# A nanobody against a bacterial CutC homolog

The target was a bacterial homolog of the copper homeostasis protein CutC, possibly just one domain of it: MKLEVCCYSAESALIAEKSGANRIELCDNFLEGGTTPSYSTIEFTVKNLKIPVNVIIRPRGGDFLYSEIEYQIIKRDILQAKKLGANGVVTGFLKSNGEIDFRRTEEVVGLAKPMEVTFHRAFDMCKIRCWLYRN

The starting binder was a 121-residue nanobody (VHH): QVQLVESGGGLVQAGGSLRLSCAASGFTGEIRNAYWYRQAPGKEREWVAAIFRSGGETRYADSVKGRFTISRDNAKNTVYLQMNSLKPEDTAVYYCNVIIWFDDGETGDYWGQGTQVTVSA

Predicted starting complex, target first:
């Protein structure tokens, strides 16, 4: 059985690996349902874990109706995650009618290759899977 | 100074095989991830294959799955692309791209200069 754990810090990701996680989803900003971790958080986590690390790419909480500026930021953050050696990214794009924005999604899937891309309307499910140990 | 040296390209008939190599040198550290990309004339550069150090996972573009194999030799800091059952549509400049973890704690993303692969009918 493979276990994916949603983690909101590099330290919790290390604990999750030690506790038997098979893959982690790295986030920041628990209270907003997960946003893009800092460059250094991604780099440290990817470098210090042996298991695959997938990174949330989400510049803010709230909806998935991003402005053009926000979309450019998302694309740049995806490229940074790739340059740091992440195994995948988690992102999502909607239109105002609530349907998937397939044009942005297709562009991002191509941009992220070879990283896997997970479309994320279900951020709440990722929170449920997070295991955190504290000393 | 990091240097990537690609080799193994050339002209081959359809159905043939080539093995590309990408040797990395000039650093202290290790290759974290390695990728092969290709660019055909007049087309955008496209990803072809990946090998991830964490977990040992490999991934392939659908167009090459089952025909191409990426591998690595960590002792030689060398990445390979074995290309079998080559088709004319595989004709492109092939680029090696590596993510290097340096011993001083830095991470770098490096590209080779490319090697030409030409597959004749």
């Amino acid at each position: 059985m493979k276990l994916e754990v949603c983690c909101y810090s590099a330290e919790s990701a290390l604990i999750a690996e030690k506790s038997g996680a098979n893959r982690i989803e790295l986030c920041d900003n628990f209270l907003e349902g997960g946003t893009t971790p800092s460059y250094s958080t991604i780099e440290f986590t990817v470098k210090n874990l042996k298991i695959p690390v997938n990174v949330i790419i989400r510049p803010r909480g709230g909806d998935f109706l991003y402005s053009e500026i926000e979309y450019q930021i998302i694309k740049r953050d995806i490229l940074q995650a790739k340059k740091l050696g992440a195994n995948g990214v988690v992102t999502g794009f909607l239109k105002s009618n609530g349907e998937i924005d397939f044009r942005r999604t297709e562009e991002v899937v191509g941009l992220a290759k070879p990283m896997e891309v997970t479309f994320h309307r279900a951020f709440d499910m990722c929170k449920i899977r997070c295991w955190l140990y504290r000393n | 100074q990091v240097q990537l040296v690609e080799s193994g390209g050339g002209l081959v008939q359809a159905g043939g095989s080539l093995r590309l190599s990408c040797a990395a040198s000039g650093f202290t550290g290790e290759i974290r991830n390695a990728y092969w990309y290709r660019q055909a004339p007049g087309k955008e550069r496209e990803w072809v294959a990946a090998i991830f150090r964490s977990g040992g996972e490999t991934r392939y573009a659908d167009s090459v799955k089952g025909r191409f194999t990426i591998s690595r030799d960590n002792a030689k800091n060398t990445v390979y692309l074995q290309m079998n059952s080559l088709k004319p549509e595989d004709t492109a400049v092939y680029y090696c791209n590596v993510i290097i973890w340096f011993d001083d704690g830095e991470t770098g993303d490096y590209w080779g200069q490319g090697t030409q692969v030409t597959v004749s009918a």

Numbering is sequential along each chain rather than by an antibody scheme. All structures and binding changes here came from computational modelling of the interface, not from measurement.

The site took in a helix carrying E43, V46 and K47, the loop after it, a stretch from K82 to N87, and another from K113 to E116. At the start, the binder's W47, Y35, A50 and F52 gathered around target P114, while its N33 and R59 donated hydrogen bonds to the target backbone. CDR3 lay across both helical segments. Each mutant was compared with the reference, meaning the best design up to that point.

## CDR2 and neighbouring CDR1

For the F52→H mutant, the predicted strength of binding shrank sharply. The phenylalanine had rested against target N87 and P114, and with histidine the model could not place the binder reliably. A smaller, more polar ring is probably a poorer partner for proline, though there was no dependable structure in which to check this.

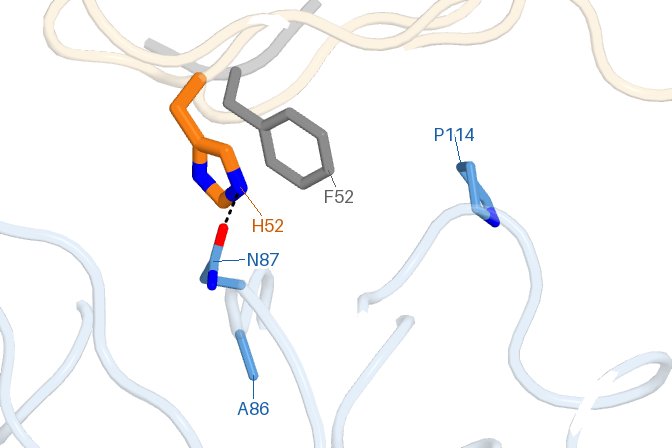
F52→H near target A86, N87 and P114, with the old side chain in gray, the new one in orange and target residues in blue. These views use one predicted model apiece and draw its polar contacts as dashes; the discussion ignores those that don't recur across predictions.

According to the prediction, R59→Y + D109→E made the binder much worse at holding the target. R59 had hydrogen-bonded to the backbone of target N87 and P114, and D109 had leaned on target K83. Again no trustworthy pose emerged. Tyrosine cannot reproduce arginine's spread of donors, but this pair alone could not assign the blame.

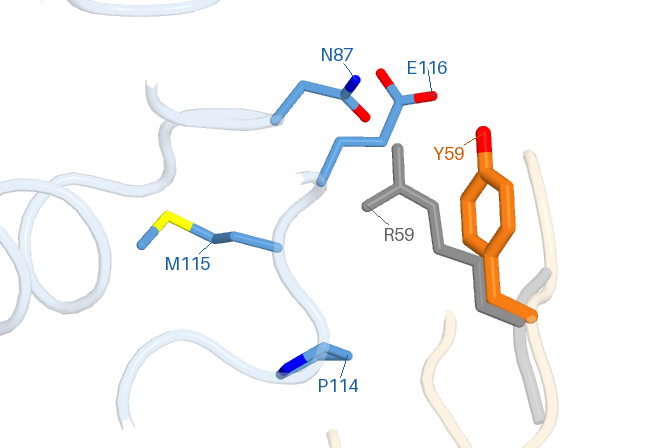
R59→Y beside target N87, P114, M115 and E116.

Under S54→N, modelled binding was far better. Serine had only grazed the target. Asparagine hydrogen-bonded to the backbone of target V46, L49 and I51 and nestled against I51, while its own main chain bonded to target N87. Binder E57 also gained a bond to N87. The end of a helix often leaves carbonyls unsatisfied, and the longer amide seemed well placed to reach them. This mutant became the reference.

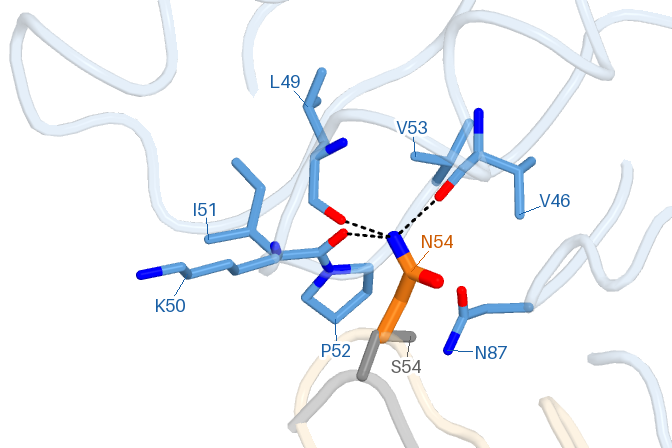
S54→N among target V46, L49, K50, I51, P52, V53 and N87.

For the R32→G mutant, computed binding grew stronger. The arginine had only brushed target V46 and K47, and glycine made no lasting contact. The gains came elsewhere: binder N33 settled against target G85, N54 against K50, and R59 against E116. Removing a positive charge near K47, or freeing the CDR1 backbone, may have improved the seating. The reference now carried R32→G + S54→N.

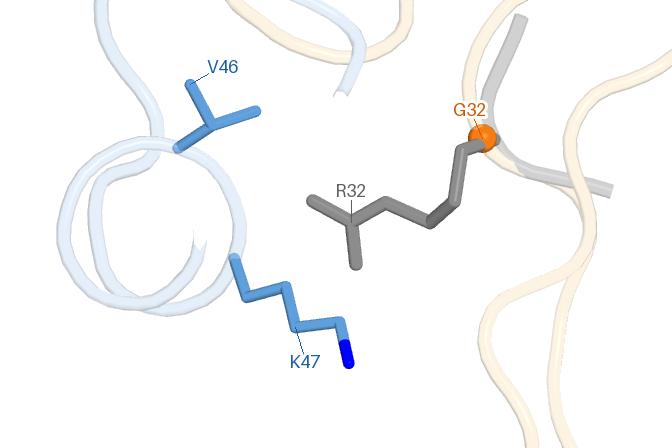
R32→G near target V46 and K47.

The prediction had N54→D making the binder much worse at holding the target. Although nearly the same shape as asparagine, aspartate has no side-chain donor for carbonyls, and it kept none of the old contacts. The pose shifted, pulling binder F52 off target N87 and P114 and breaking the main-chain bond between binder G55 and target K50. Binder R59 formed a salt bridge with target E116, but binder E57 came close to that same negative charge.

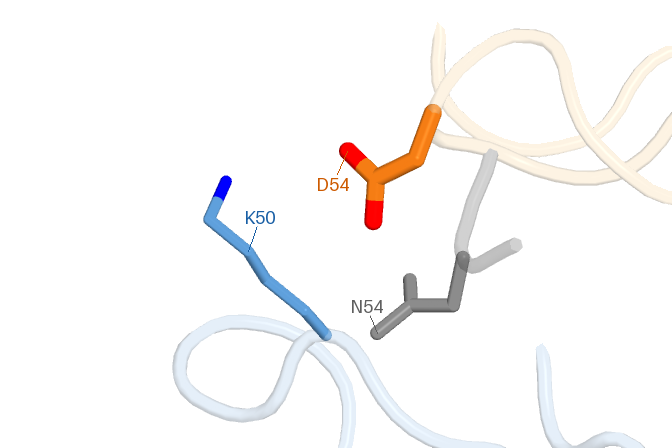
N54→D near target K50, with the old binder laid onto the new pose.

Under N54→K, predicted binding was also far worse. Lysine can donate, and it reached the backbone of target K47 and L49, but the bonds to V46 and I51 were gone, as was binder E57's bond to N87. It lay against target K47 and K50, so excess length and like charge probably both counted against it.

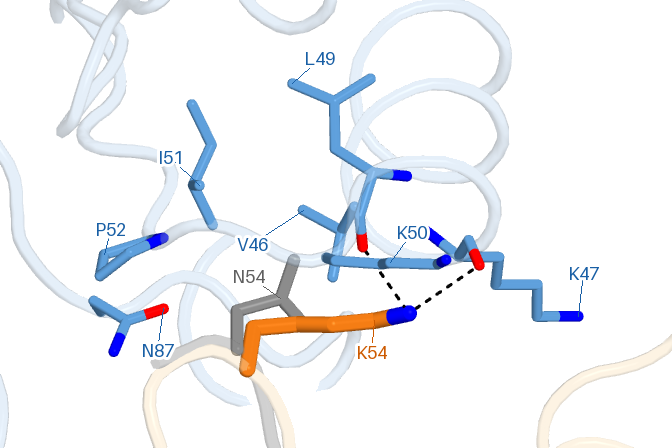
N54→K among target V46, K47, L49, K50, I51, P52 and N87.

## CDR3 and the surrounding loops

For the Y35→N + I99→N mutant, the modelled strength of binding persisted. Y35 had sat against target P114 and I99 against target K83, whereas the asparagines only skimmed those surfaces. Binder T107 also lost its hydrogen bond to target E43. These contacts were apparently dispensable in this setting, and the reference was unchanged.

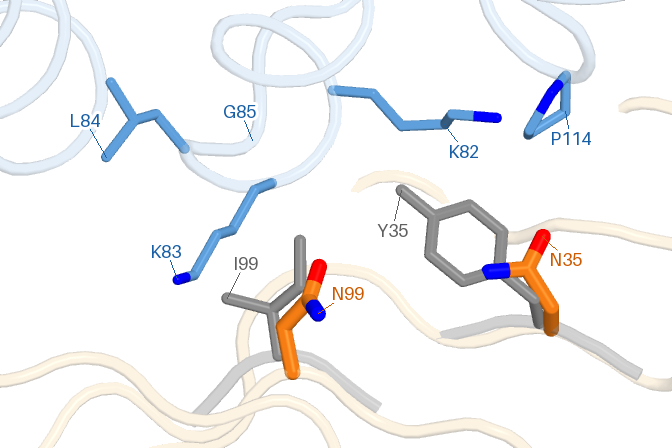
I99→N and Y35→N with target K82, K83, L84, G85 and P114.

According to the prediction, N54→L made the binder worse at holding the target. Leucine fitted against target V46, K50, I51 and V53 and kept the main-chain bond to N87, but its side chain could offer no hydrogen bonds. The loss was milder than with aspartate or lysine, suggesting that this niche tolerated a neutral filler better than a charge while preferring the amide.

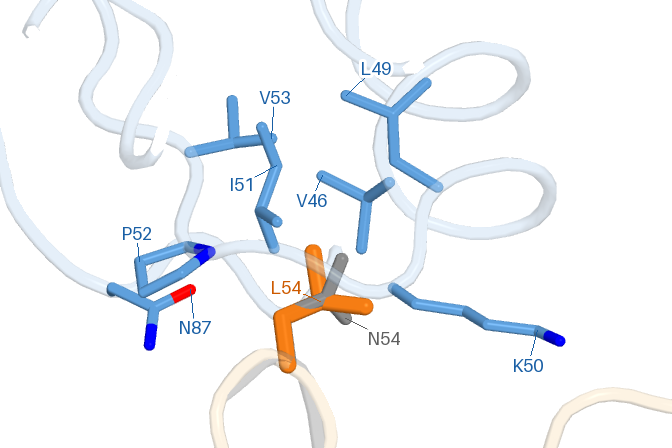
N54→L among target V46, L49, K50, I51, P52, V53 and N87.

Under E106→T, computed binding was essentially unaffected. The glutamate had made only glancing contact with target K47, and threonine did the same with E43 and K47. Binder R59 slipped off target E116 at no evident cost. Being near a lysine had apparently not made the acid useful, and the mutation was not kept.

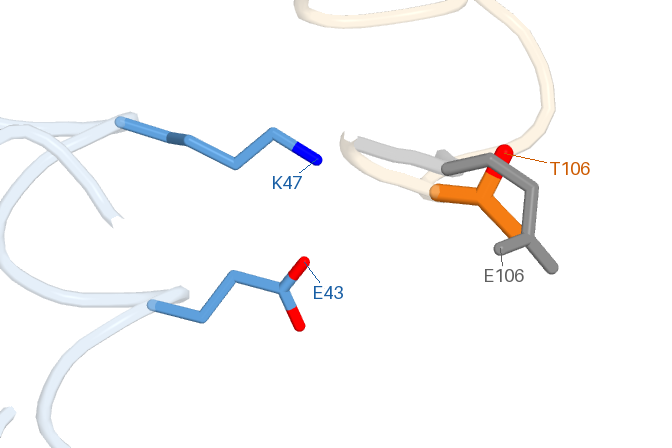
E106→T near target E43 and K47.

For the R53→Y mutant, predicted binding held about level. The arginine had stood close to the like charge of target K50, while tyrosine lightly touched target V46, K47, L49 and K50. Any relief of repulsion may have been offset as binder N54 lost its packing with K50 and R59 with E116. Arginine stayed.

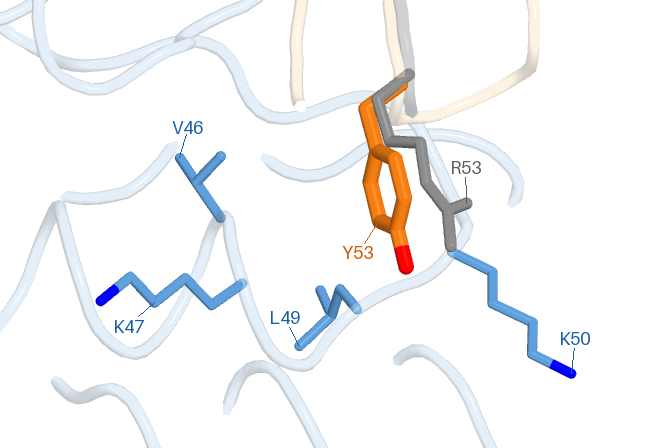
R53→Y beside target V46, K47, L49 and K50.

In the model, G55→K made the binder much worse at holding the target. Glycine had formed a main-chain hydrogen bond with the backbone of target K50, and lysine merely brushed K50 and I51. The damage spread, with binder N54 losing its bonds to target V46 and N87, and E57 its bond to N87. A side chain here probably disturbed the turn that presents N54.

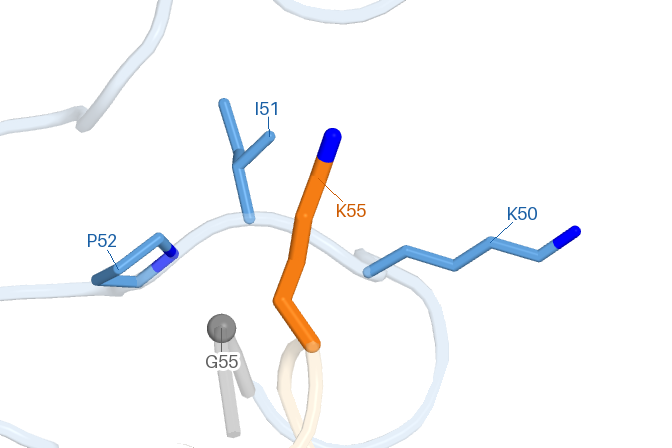
G55→K next to target K50, I51 and P52.

Under D109→E alone, predicted binding was about the same, and it was not adopted. In this reference, either acid made only slight contact with target K83. That pointed to R59→Y as the likelier cause of the earlier double mutant's loss, although the background had changed since.

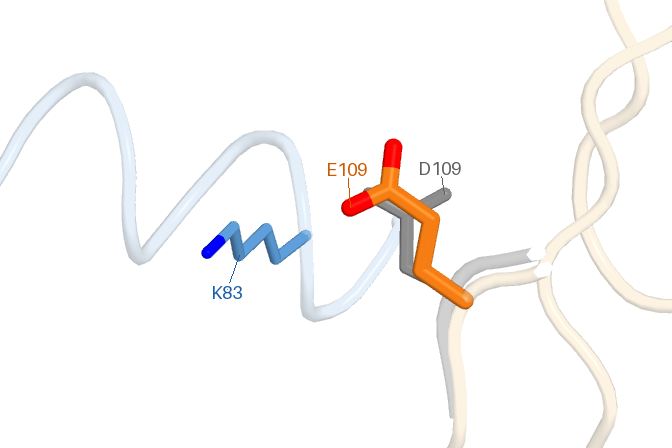
D109→E near target K83.

For the Y35→F + E57→D mutant, the computed strength of binding persisted. Phenylalanine lay against target P114 as tyrosine had, while the shorter aspartate gave up the bond to target N87, and binder R59 left target E116. New hydrogen bonds, from binder N33 and W101 to the backbone of target A86 and L84 and from the main chain of binder E106 to target K47, may have compensated. Neither mutation was carried forward.

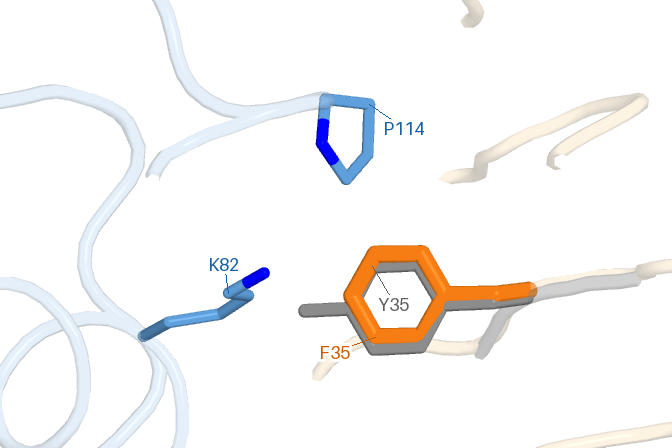
Y35→F with target K82 and P114.

## The P114 patch and the V46–P52 edge

According to the prediction, Y35→A + W101→F made the binder better at holding the target. Alanine gave up the contact with target P114, and phenylalanine kept tryptophan's contact with target K47 but not V46. Binder N33 gained a bond to the backbone of target A86 and R53 settled against K47, while E57 let go of N87. Less bulk may have let the loops sit more snugly, but neither mutation was tested alone. Both entered the reference.

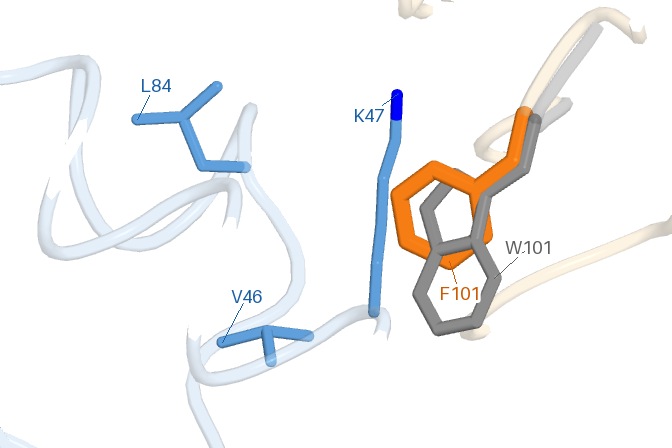
W101→F near target V46, K47 and L84.

Under R59→I + I99→F, modelled binding was far worse. R59 had been bonding to the backbone of target N87 and P114 and forming a salt bridge with E116, and isoleucine retained only a nonpolar contact with P114. F99 spread onto target K82 as well as K83, but binder G105, T107 and D109 lost their respective contacts with target K47, E43 and K83. Either the missing arginine or a displaced CDR3 could have been responsible.

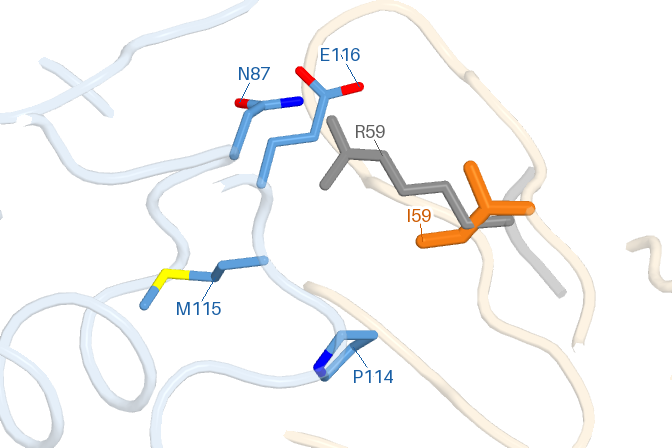
R59→I beside target N87, P114, M115 and E116.

For the F52→D mutant, predicted binding shrank steeply. Aspartate kept no stable contact where the ring had covered target N87 and P114. Nearby, binder N54 traded its bonds to the backbone of target V46 and L49 for one to K50, and R53 left K47. Taken with the histidine result, this suggested that a nonpolar ring both covered the proline and held CDR2 in register.

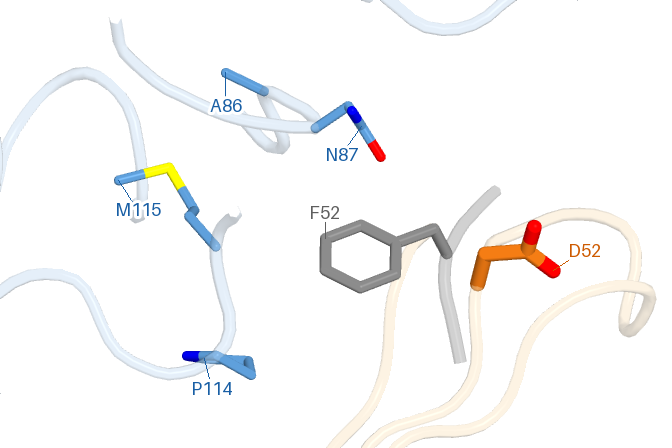
F52→D near target A86, N87, P114 and M115.

The prediction had G55→D making the binder worse at holding the target. The main-chain bond to target K50 gave way to faint contact with K50 and P52, and binder N54 again lost its bonds to V46 and N87. Since a negative charge also lost ground, repulsion from K50 could not be the whole story behind the lysine result.

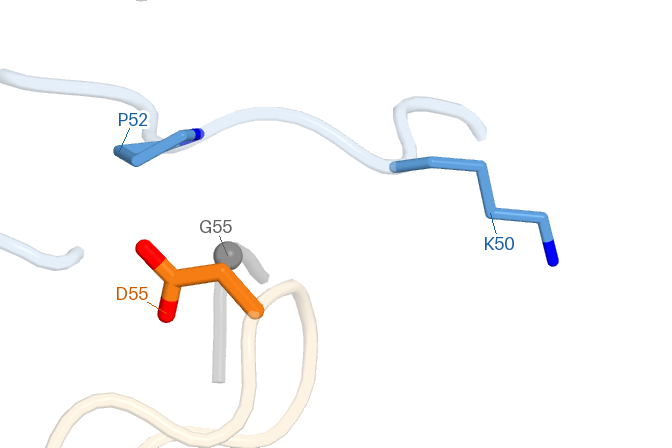
G55→D next to target K50 and P52.

Under G55→F, computed binding was worse too. Phenylalanine preserved the main-chain bond to target K50 and added packing against P52, so the contacts did not explain the loss. A turn conformation that glycine adopts more easily than other residues would fit all three substitutions.

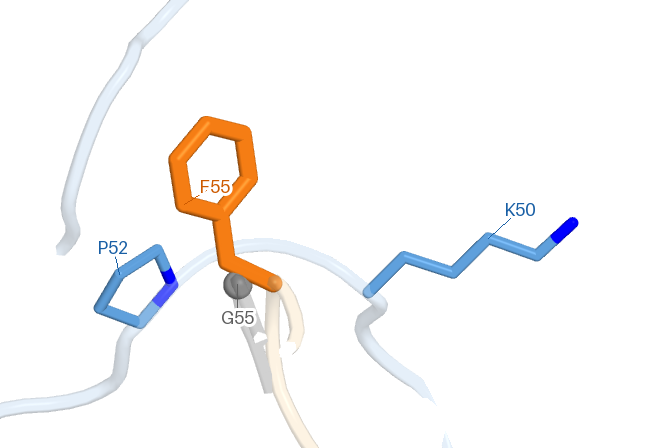
G55→F next to target K50 and P52.

## The complex and its requirements

The best design combined R32→G + Y35→A + S54→N + W101→F. It was predicted to bind far better than the starting nanobody, with a confidently modelled interface.

Its sequence was: QVQLVESGGGLVQAGGSLRLSCAASGFTGEIGNAAWYRQAPGKEREWVAAIFRNGGETRYADSVKGRFTISRDNAKNTVYLQMNSLKPEDTAVYYCNVIIFFDDGETGDYWGQGTQVTVSA

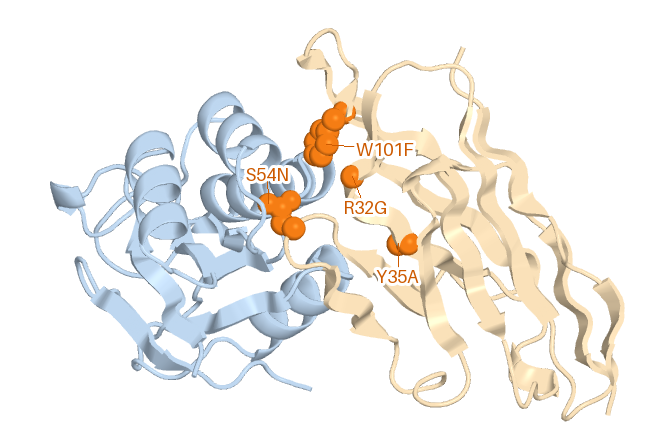
The whole final complex, with the target in pale blue, the binder in pale orange and side chains that differ from the start as orange spheres.

The predictions favored a binder that engaged this target's exposed backbone through CDR2. Position 54 wanted asparagine, a compact neutral donor for the carbonyls of target V46, L49 and I51. Position 55 wanted glycine, lying against the main chain of target K50, and position 52 wanted phenylalanine over target N87 and P114. Arginine at 59, reaching the backbone of N87 and P114 and the charge of E116, looked worth keeping, though it was only ever replaced alongside another mutation.

Around that core, the model favored less bulk: glycine at binder position 32, and alanine at 35 paired with phenylalanine at 101. It was largely indifferent to the substitutions tried at 53, 57 and 106, and to the choice of acid at 109. What it argued against was a charge or a purely nonpolar side chain at 54, a polar replacement at 52, and adding a side chain at 55.